Antibody variants against the ribonuclease VapC

The surface we are looking at belongs to the ribonuclease VapC from Betaproteobacteria. It is built mainly from helices and their neighbouring loops, with a mix of nonpolar and charged side chains, and an antibody Fv covers it. Nothing here has been assayed: every structure and every effect on binding is a model's prediction.

The target sequence is: MIYLDTSFLTPLFREEATSAKVAAFLFRQTAGTLAVSKWTAVEFASLISRDVRMGALTSGQGRRLIAEFDSMVDASLVVLIPSGNDFDLAQEYVANFATQLRGPDALHLAVAHNNGVEFIATLDDGMLSAAKKLKVSARRVIR

The starting antibody is: VH: QVQLVQSGAEVKKPGASVKVSCKAFGYNFLVHIIHWVRQAPGQGLEWVGWIFPDEGDTNYAQKFQGRVTMTRDTSISTAYMELSRLRSDDTAVYYCARSSWISPILEIWGQGTMVTVSS VL: DIQMTQSPSSVSASVGDRVTIACRASESISKYLNWYQQRPGKAPQLLIYAASTLESGVPSRFSGSGSGTDFTLTINSLQPEDFATYYCQQYYTGHTTFGGGTKLEIK

Predicted structure:
């Protein structure tokens, strides 16, 4: 099972240089082996909400992107629900001040670790650096 | 409007090759997978493979490995499927289809291209 | 590759009837199954994805159910336009496969 960080999924919904490479990686995987969490949906909606507030998207465009994200998650991804133990571990991760983690990223790491995922796929250099310090497996998987 | 428009029907002899085109309209060609699916007369659907247009990555069904080549020309938003060493049982309608972003959910289909292989 | 078996291969029904079409996978594919409708001489059209989710614009008389290896497409109150061939497709693996099809004919 591979856990997908929000940064890894964003190129599929906001045209970016990495969009095709992310999609190619995902299509090569067995559908039931890719995971996100309920927290991922909140973060994606938060990202879209910011784009609407800043005028990069209309409200209608924002609603369509959130609906597309929800459809993709429903169609192709396992959804992990954060547990109390995941929140406790995320607190421990944030309290490791050398990591410079913020709460949202720490929760992703904790959910991934406690569910025994093979690795976290992420495009976020901060996540990769923090995961290394915490001995949690994380990979960029694309160049 | 999103659509895929394919090249016209072809008649080939056994042993020849055929190259079918699929032109995309109304969306960013580079970031959506194009699948190829065939249907022999009176038969069901058979997946041939897919191509990612941006870097040209491909994945082929085992049955076609070694005989099929999928390519694209990004300057004209066109995907191609070439099938070599044609046999009479390659006679089929060949469809291109665009998937949803991360799964082979084939939401948009071309009109199909009939390829007839006969001596 | 995962083999998909559809049954029946054909069914005759009348307008207003309820029809059920089955699809079985050779191994578990979780919910990762699509249904397509193909009218004679036309390209297939997506009806249902993820076993039970209707594609936008598909009438509510179509429904899908199942998980694992056994899946069902149900059409309630058949309309004249529903007489077509129906295909299931697994997308659990990167080598997607289709069922053999079920032809729905007017009685």
């Amino acid at each position: 099972m591979i856990y997908l960080d929000t940064s890894f999924l964003t190129p599929l919904f906001r045209e970016e240089a990495t969009s095709a490479k992310v999609a190619a990686f995902l299509f090569r995987q067995t559908a039931g082996t890719l995971a996100v969490s309920k927290w991922t949906a909140v973060e994606f909606a938060s990202l879209i909400s910011r784009d609407v507030r800043m005028g990069a998207l209309t409200s209608g465009q924002g609603r369509r992107l959130i609906a597309e994200f929800d459809s993709m998650v429903d169609a192709s991804l396992v959804v992990l629900i954060p547990s109390g133990n995941d929140f406790d571990l995320a607190q421990e991760y944030v309290a490791n001040f050398a990591t410079q983690l913020r709460g949202p990223d720490a929760l992703h790491l904790a959910v991934a670790h406690n569910n025994g995922v093979e690795f976290i796929a992420t495009l976020d250099d901060g996540m990769l650096s923090a995961a290394k310090k915490l001995k949690v497996s994380a990979r960029r998987v694309i160049r | 409007q999103v659509q895929l428009v394919q090249s016209g029907a072809e008649v080939k002899k056994p042993g020849a090759s055929v190259k079918v085109s699929c032109k995309a309209f109304g969306y960013n060609f580079l970031v959506h997978i194009i699948h190829w699916v065939r249907q022999a007369p009176g038969q069901g659907l058979e997946w041939v493979g897919w191509i990612f247009p941006d870097e040209g990555d491909t994945n082929y069904a085992q049955k076609f490995q070694g005989r099929v080549t999928m390519t694209r020309d990004t300057s004209i938003s066109t995907a191609y499927m070439e099938l070599s060493r044609l046999r009479s049982d390659d006679t089929a309608v060949y469809y291109c289809a665009r998937s949803s972003w991360i799964s082979p959910i084939l939401e948009i289909w071309g009109q199909g291209t009939m390829v007839t292989v006969s001596s | 590759d995962i083999q998909m078996t559809q049954s029946p291969s054909s069914v005759s029904a009348s307008v207003g009837d309820r029809v059920t079409i089955a699809c079985r996978a050779s191994e578990s594919i979780s919910k990762y199954l699509n249904w397509y409708q193909q009218r004679p001489g036309k390209a297939p059209q997506l009806l249902i994805y993820a076993a039970s989710t209707l594609e936008s614009g598909v009438p509510s008389r179509f429904s899908g159910s199942g998980s694992g290896t056994d899946f069902t497409l149900t059409i309630n109150s058949l309309q004249p336009e529903d007489f077509a061939t129906y295909y299931c497709q697994q997308y659990y693996t990167g080598h997607t496969t289709f069922g053999g099809g079920t032809k729905l004919e007017i009685k």

Antibody residues are marked HC for the heavy chain or LC for the light chain, and unmarked residues belong to the target. Numbering runs sequentially along each chain. Each mutant is made from, and compared with, the best design so far, which we call the incumbent.

We begin with LC Y91D, in CDR-L3. This mutant is predicted to bind far more weakly than the incumbent. LC Tyr91 hydrogen-bonds to the backbone of target Ala75. With aspartate there, the antibody cannot be placed reliably, so we have no new contacts to inspect. Plausibly the short side chain cannot reach that backbone and leaves a charge where a ring used to sit. We keep tyrosine.

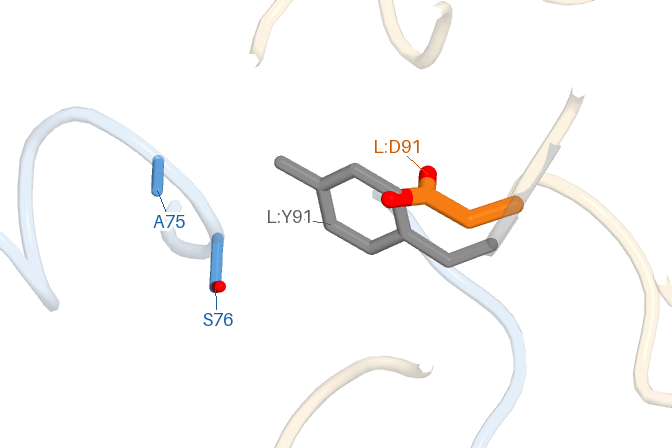
LC Y91D is shown with the old side chain in gray, the new one in orange, and target Ala75 and Ala75's neighbour Ser76 in blue. Only one of the repeated predictions is pictured each time, with dashes for its possible hydrogen bonds; the text follows the consensus of the predictions, so the two can differ.

If we give the antibody LC K31R, in CDR-L1, it will likely bind about as well. Lysine makes a salt bridge with target Asp74 and a hydrogen bond to its backbone. Arginine loses the bridge but bonds to the backbones of both Asp74 and Leu77, while HC Asp57 comes against target Arg28. The trade seems even, and lysine stays.

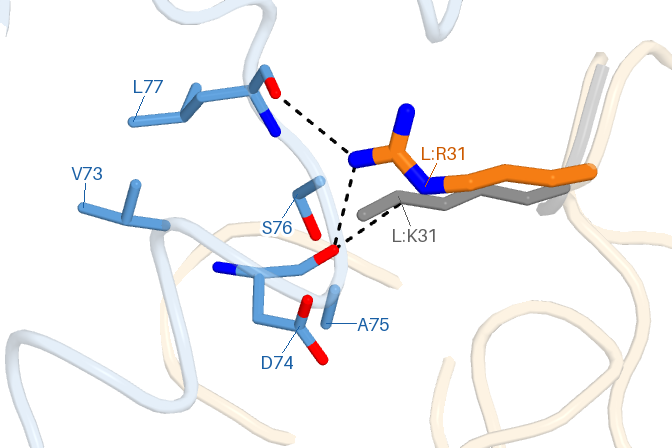
LC K31R appears beside the target stretch from Val73 to Leu77.

With HC D57G, in CDR-H2, affinity probably stays level with the incumbent. Aspartate only grazes target Arg28, and so does glycine, so there is apparently little to lose at this stage. The starting design stands.

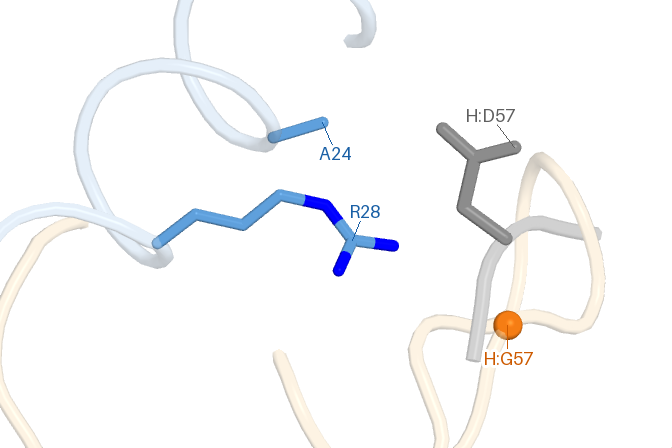
HC D57G is drawn with target Ala24 and Arg28.

Introduced into CDR-H1, HC I33P improves predicted binding. Both isoleucine and proline rest against target Phe27, and elsewhere LC Tyr32 loses its contact with Ser76, so the contacts do not explain the gain. Proline restricts the backbone and may hold the loop in a suitable shape. This mutant becomes the incumbent.

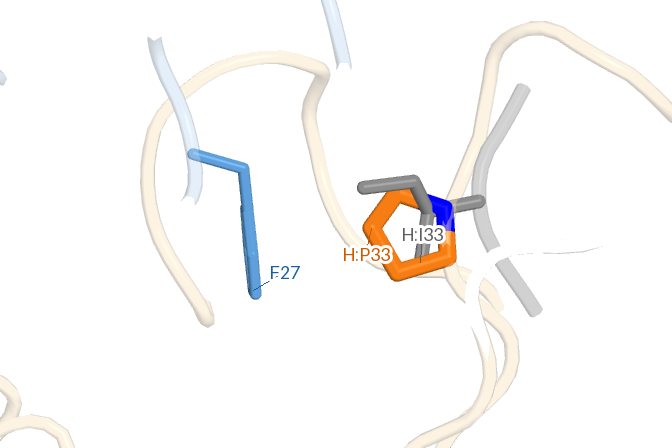
HC I33P is seen next to target Phe27.

Judged against that new incumbent, HC P33E greatly diminishes modelled binding. Glutamate still touches target Phe27, but it presumably brings a charge against a nonpolar ring while giving up proline's rigidity. Notice that touching the same residue does not make two side chains equivalent. Proline stays.

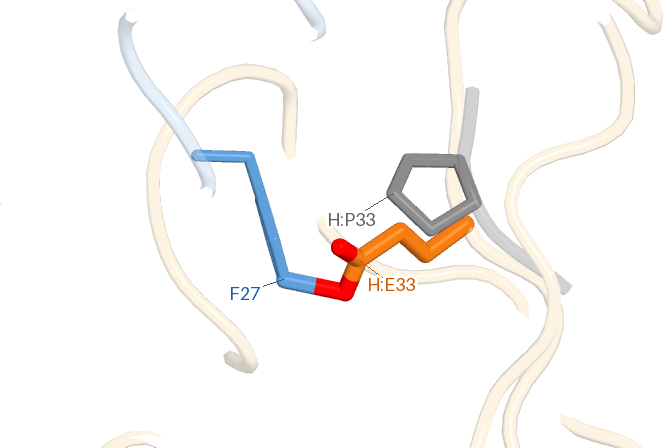
HC P33E is seen next to target Phe27.

Carrying HC I102F, in CDR-H3, the antibody is expected to attach about as firmly. Isoleucine lies against target Leu26, Met72 and Ser76. Phenylalanine exchanges Leu26 for Ala75, and LC Tyr32 regains Ser76. This patch seems to accept either hydrophobic shape, and we continue with isoleucine.

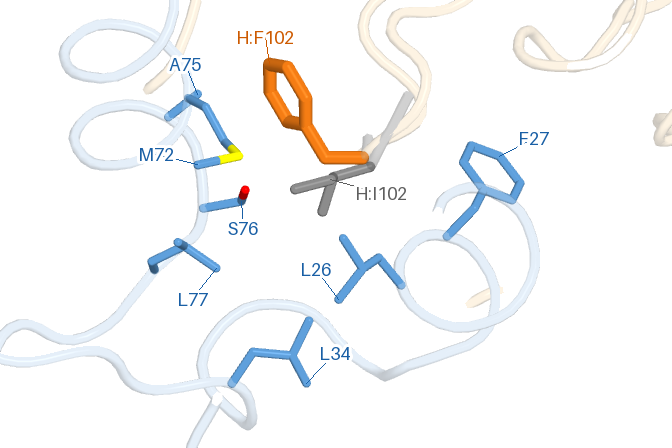
HC I102F is shown among target residues including Leu26, Met72, Ala75 and Ser76.

Now take HC F52I, in CDR-H2. This mutant is predicted to bind more strongly than the incumbent. Phenylalanine covers target Ala23, Ala24 and Phe27, whereas isoleucine covers Ala24, Phe27 and Arg28. HC Glu55 also gains a salt bridge with Arg28. One reading is that the smaller side chain preserves the nonpolar packing while letting the charged pair meet. We carry it forward alongside HC Pro33.

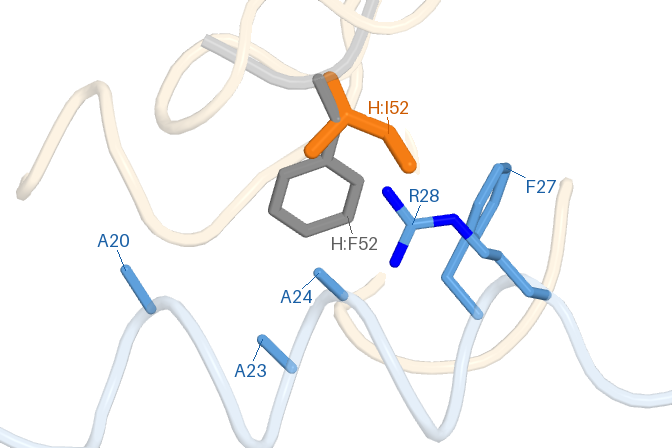
HC F52I is drawn with target Ala20, Ala23, Ala24, Phe27 and Arg28.

Given the framework mutation LC Y49F, the antibody will likely bind much as before. Either ring lies against target Ala75, which suggests that the hydroxyl adds little in this incumbent. A backbone hydrogen bond between LC Tyr92 and target Ala31 disappears without evident cost. The incumbent is unchanged.

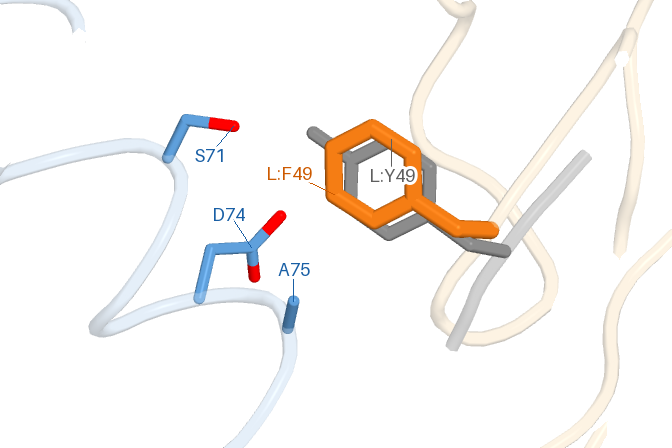
LC Y49F appears with target Ser71, Asp74 and Ala75.

The HC W50K mutant's affinity probably sinks far below the incumbent's. In CDR-H2, tryptophan sets its broad ring system against target Phe27. Lysine still reaches Phe27, but a thin, charged chain is likely a poor substitute. Farther off, HC Asn28 stops packing against Glu15 and HC Asp54 loses its salt bridge with Lys21, although LC Tyr32 picks up Ser76. We keep tryptophan.

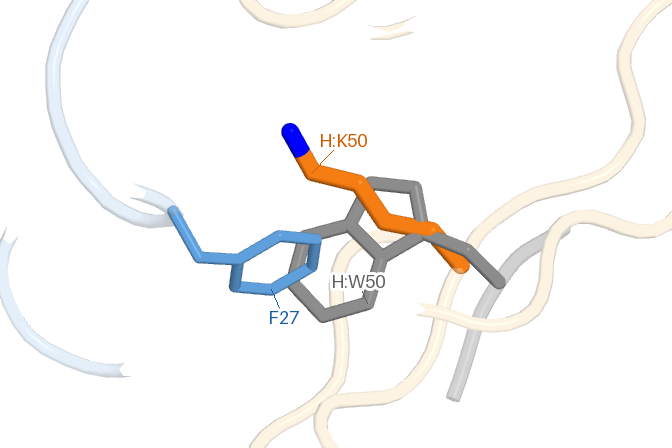
HC W50K is shown beside target Phe27.

When introduced into CDR-H3, HC S103Y severely impairs computed binding. Serine hydrogen-bonds to target Ser76. Tyrosine bonds to that residue's backbone and presses against it and Ala31, and new contacts form elsewhere with Leu34 and Ala75. But HC Ile102 leaves Met72, LC Lys31 loses its salt bridge with Asp74, and LC Tyr92 loses its backbone bond to Ala31. The bulky ring may be pushing the interface out of register. Serine stays.

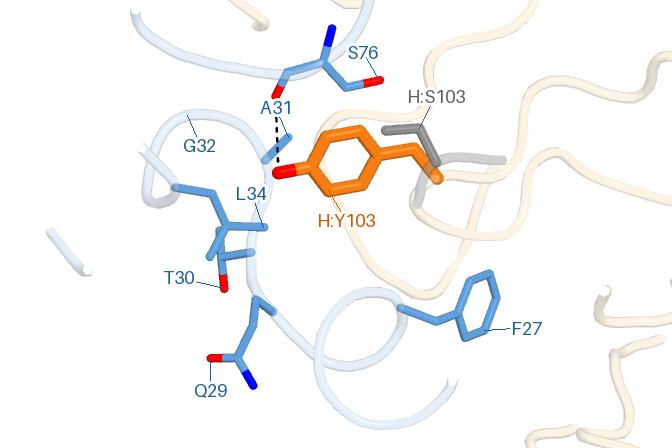
HC S103Y is drawn among target residues including Phe27, Ala31, Leu34 and Ser76.

Compared with the incumbent, HC W101P, in the same loop, confers better predicted binding. Tryptophan contacts target Leu12 and Phe13, while proline sits against Met72. Next door, HC Ile102 gains Leu77, though HC Val31 loses Ala20. Perhaps a compact, stiffer residue settles the loop onto the Met72 and Leu77 patch. This mutation joins the two we already carry.

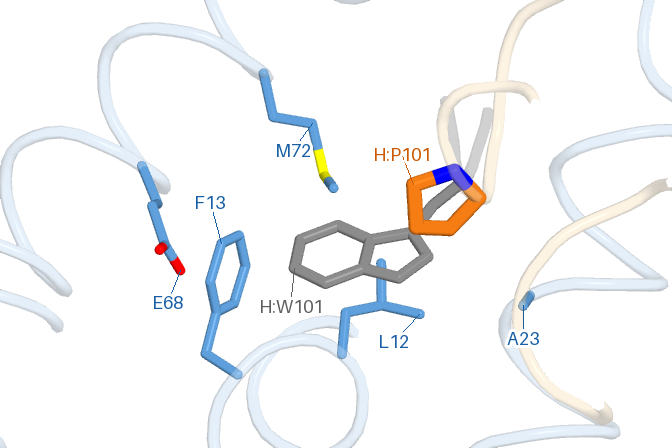
HC W101P appears with target residues including Leu12, Phe13 and Met72.

With LC Y92S, in CDR-L3, the antibody is expected to hold on with roughly equal firmness. In this incumbent the tyrosine merely brushes target Thr30 and Ala31, as does serine, so the ring seems dispensable. HC Asp54 adds packing against Lys21 to no clear benefit. The mutation is not taken up.

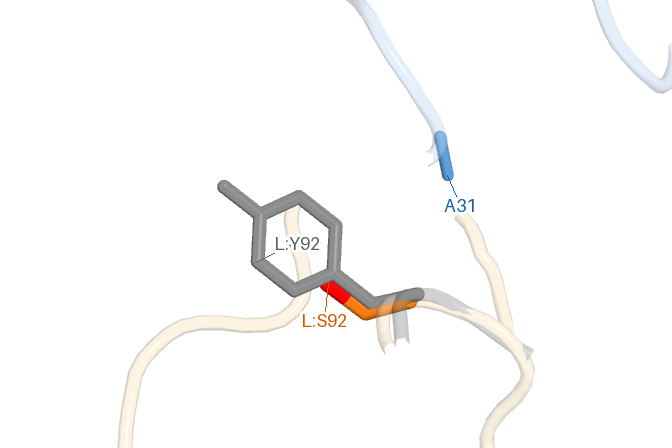
LC Y92S is seen near target Ala31.

Consider HC D54Y, in CDR-H2. This mutant is modelled to bind about as strongly as the incumbent. Aspartate touches target Ala20 and forms a salt bridge with Lys21. Tyrosine lies against both but cannot make that bridge, and HC Glu55 loses its own bridge to Lys21. Packing may compensate for the lost charge pairs. We retain aspartate.

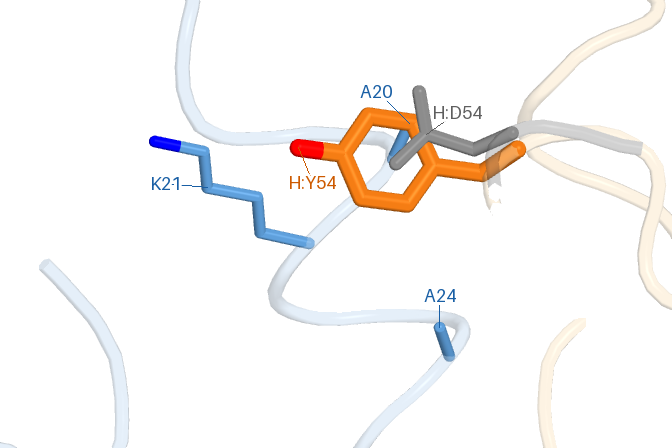
HC D54Y is shown with target Ala20, Lys21 and Ala24.

For HC I105V, in CDR-H3, predicted affinity falls below the incumbent's. Isoleucine only skims target Ala75 and Ser76, and valine skims Ala75 alone. The larger changes lie elsewhere: target Asp74 loses its salt bridge with LC Lys31 and its hydrogen bond with LC Thr53, and Glu15 loses its hydrogen bond with HC Asn28. New packing against Ala20, Ala23 and Ser71 apparently does not compensate. Isoleucine may help set how the two chains sit on the target, and it stays.

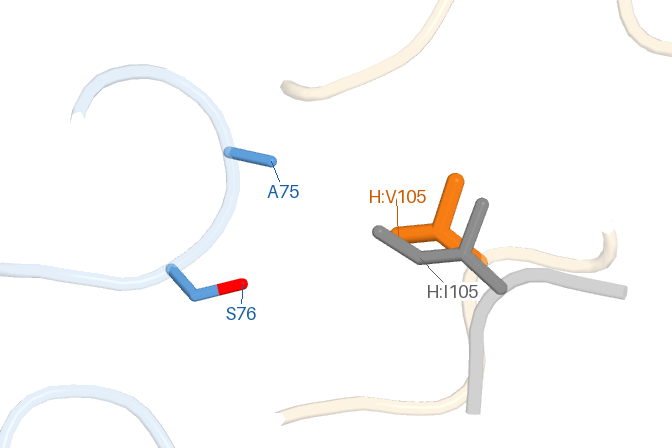
HC I105V is drawn near target Ala75 and Ser76.

The best design of the series therefore carries HC I33P, HC F52I and HC W101P. It is predicted to bind far better than the starting antibody, and its interface is modelled with confidence.

Its sequence is: VH: QVQLVQSGAEVKKPGASVKVSCKAFGYNFLVHPIHWVRQAPGQGLEWVGWIIPDEGDTNYAQKFQGRVTMTRDTSISTAYMELSRLRSDDTAVYYCARSSPISPILEIWGQGTMVTVSS VL: DIQMTQSPSSVSASVGDRVTIACRASESISKYLNWYQQRPGKAPQLLIYAASTLESGVPSRFSGSGSGTDFTLTINSLQPEDFATYYCQQYYTGHTTFGGGTKLEIK

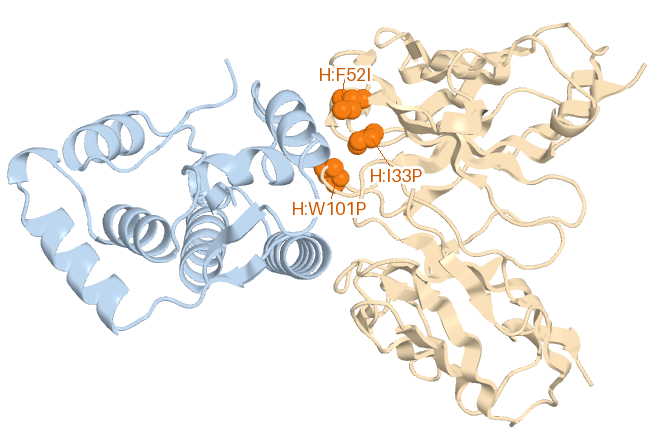
The whole final complex shows the target in pale blue, the antibody in pale orange, and the side chains that differ from the start as orange spheres.

So what does this target want? The predictions favor nonpolar side chains around target Phe27, supplied by HC Pro33, Trp50, Ile52 and Pro104. On the patch around Met72, they favor proline at HC 101 and a hydrophobic residue at HC 102, either isoleucine or phenylalanine. Along target Asp74 to Ser76, they favor well-placed polar partners: a basic residue at LC 31, tyrosine at LC 91 and a small serine at HC 103, with isoleucine preferred to valine nearby at HC 105. Acidic CDR-H2 residues pair with target Lys21 and Arg28, although HC 54 also accepts tyrosine.

The predictions argue against putting charge beside Phe27, replacing LC Tyr91 with a short acid, or crowding HC 103. Fit appears to count for more than size, since the large ring is preferred at HC 50, while smaller nonpolar residues do better at HC 52 and HC 101.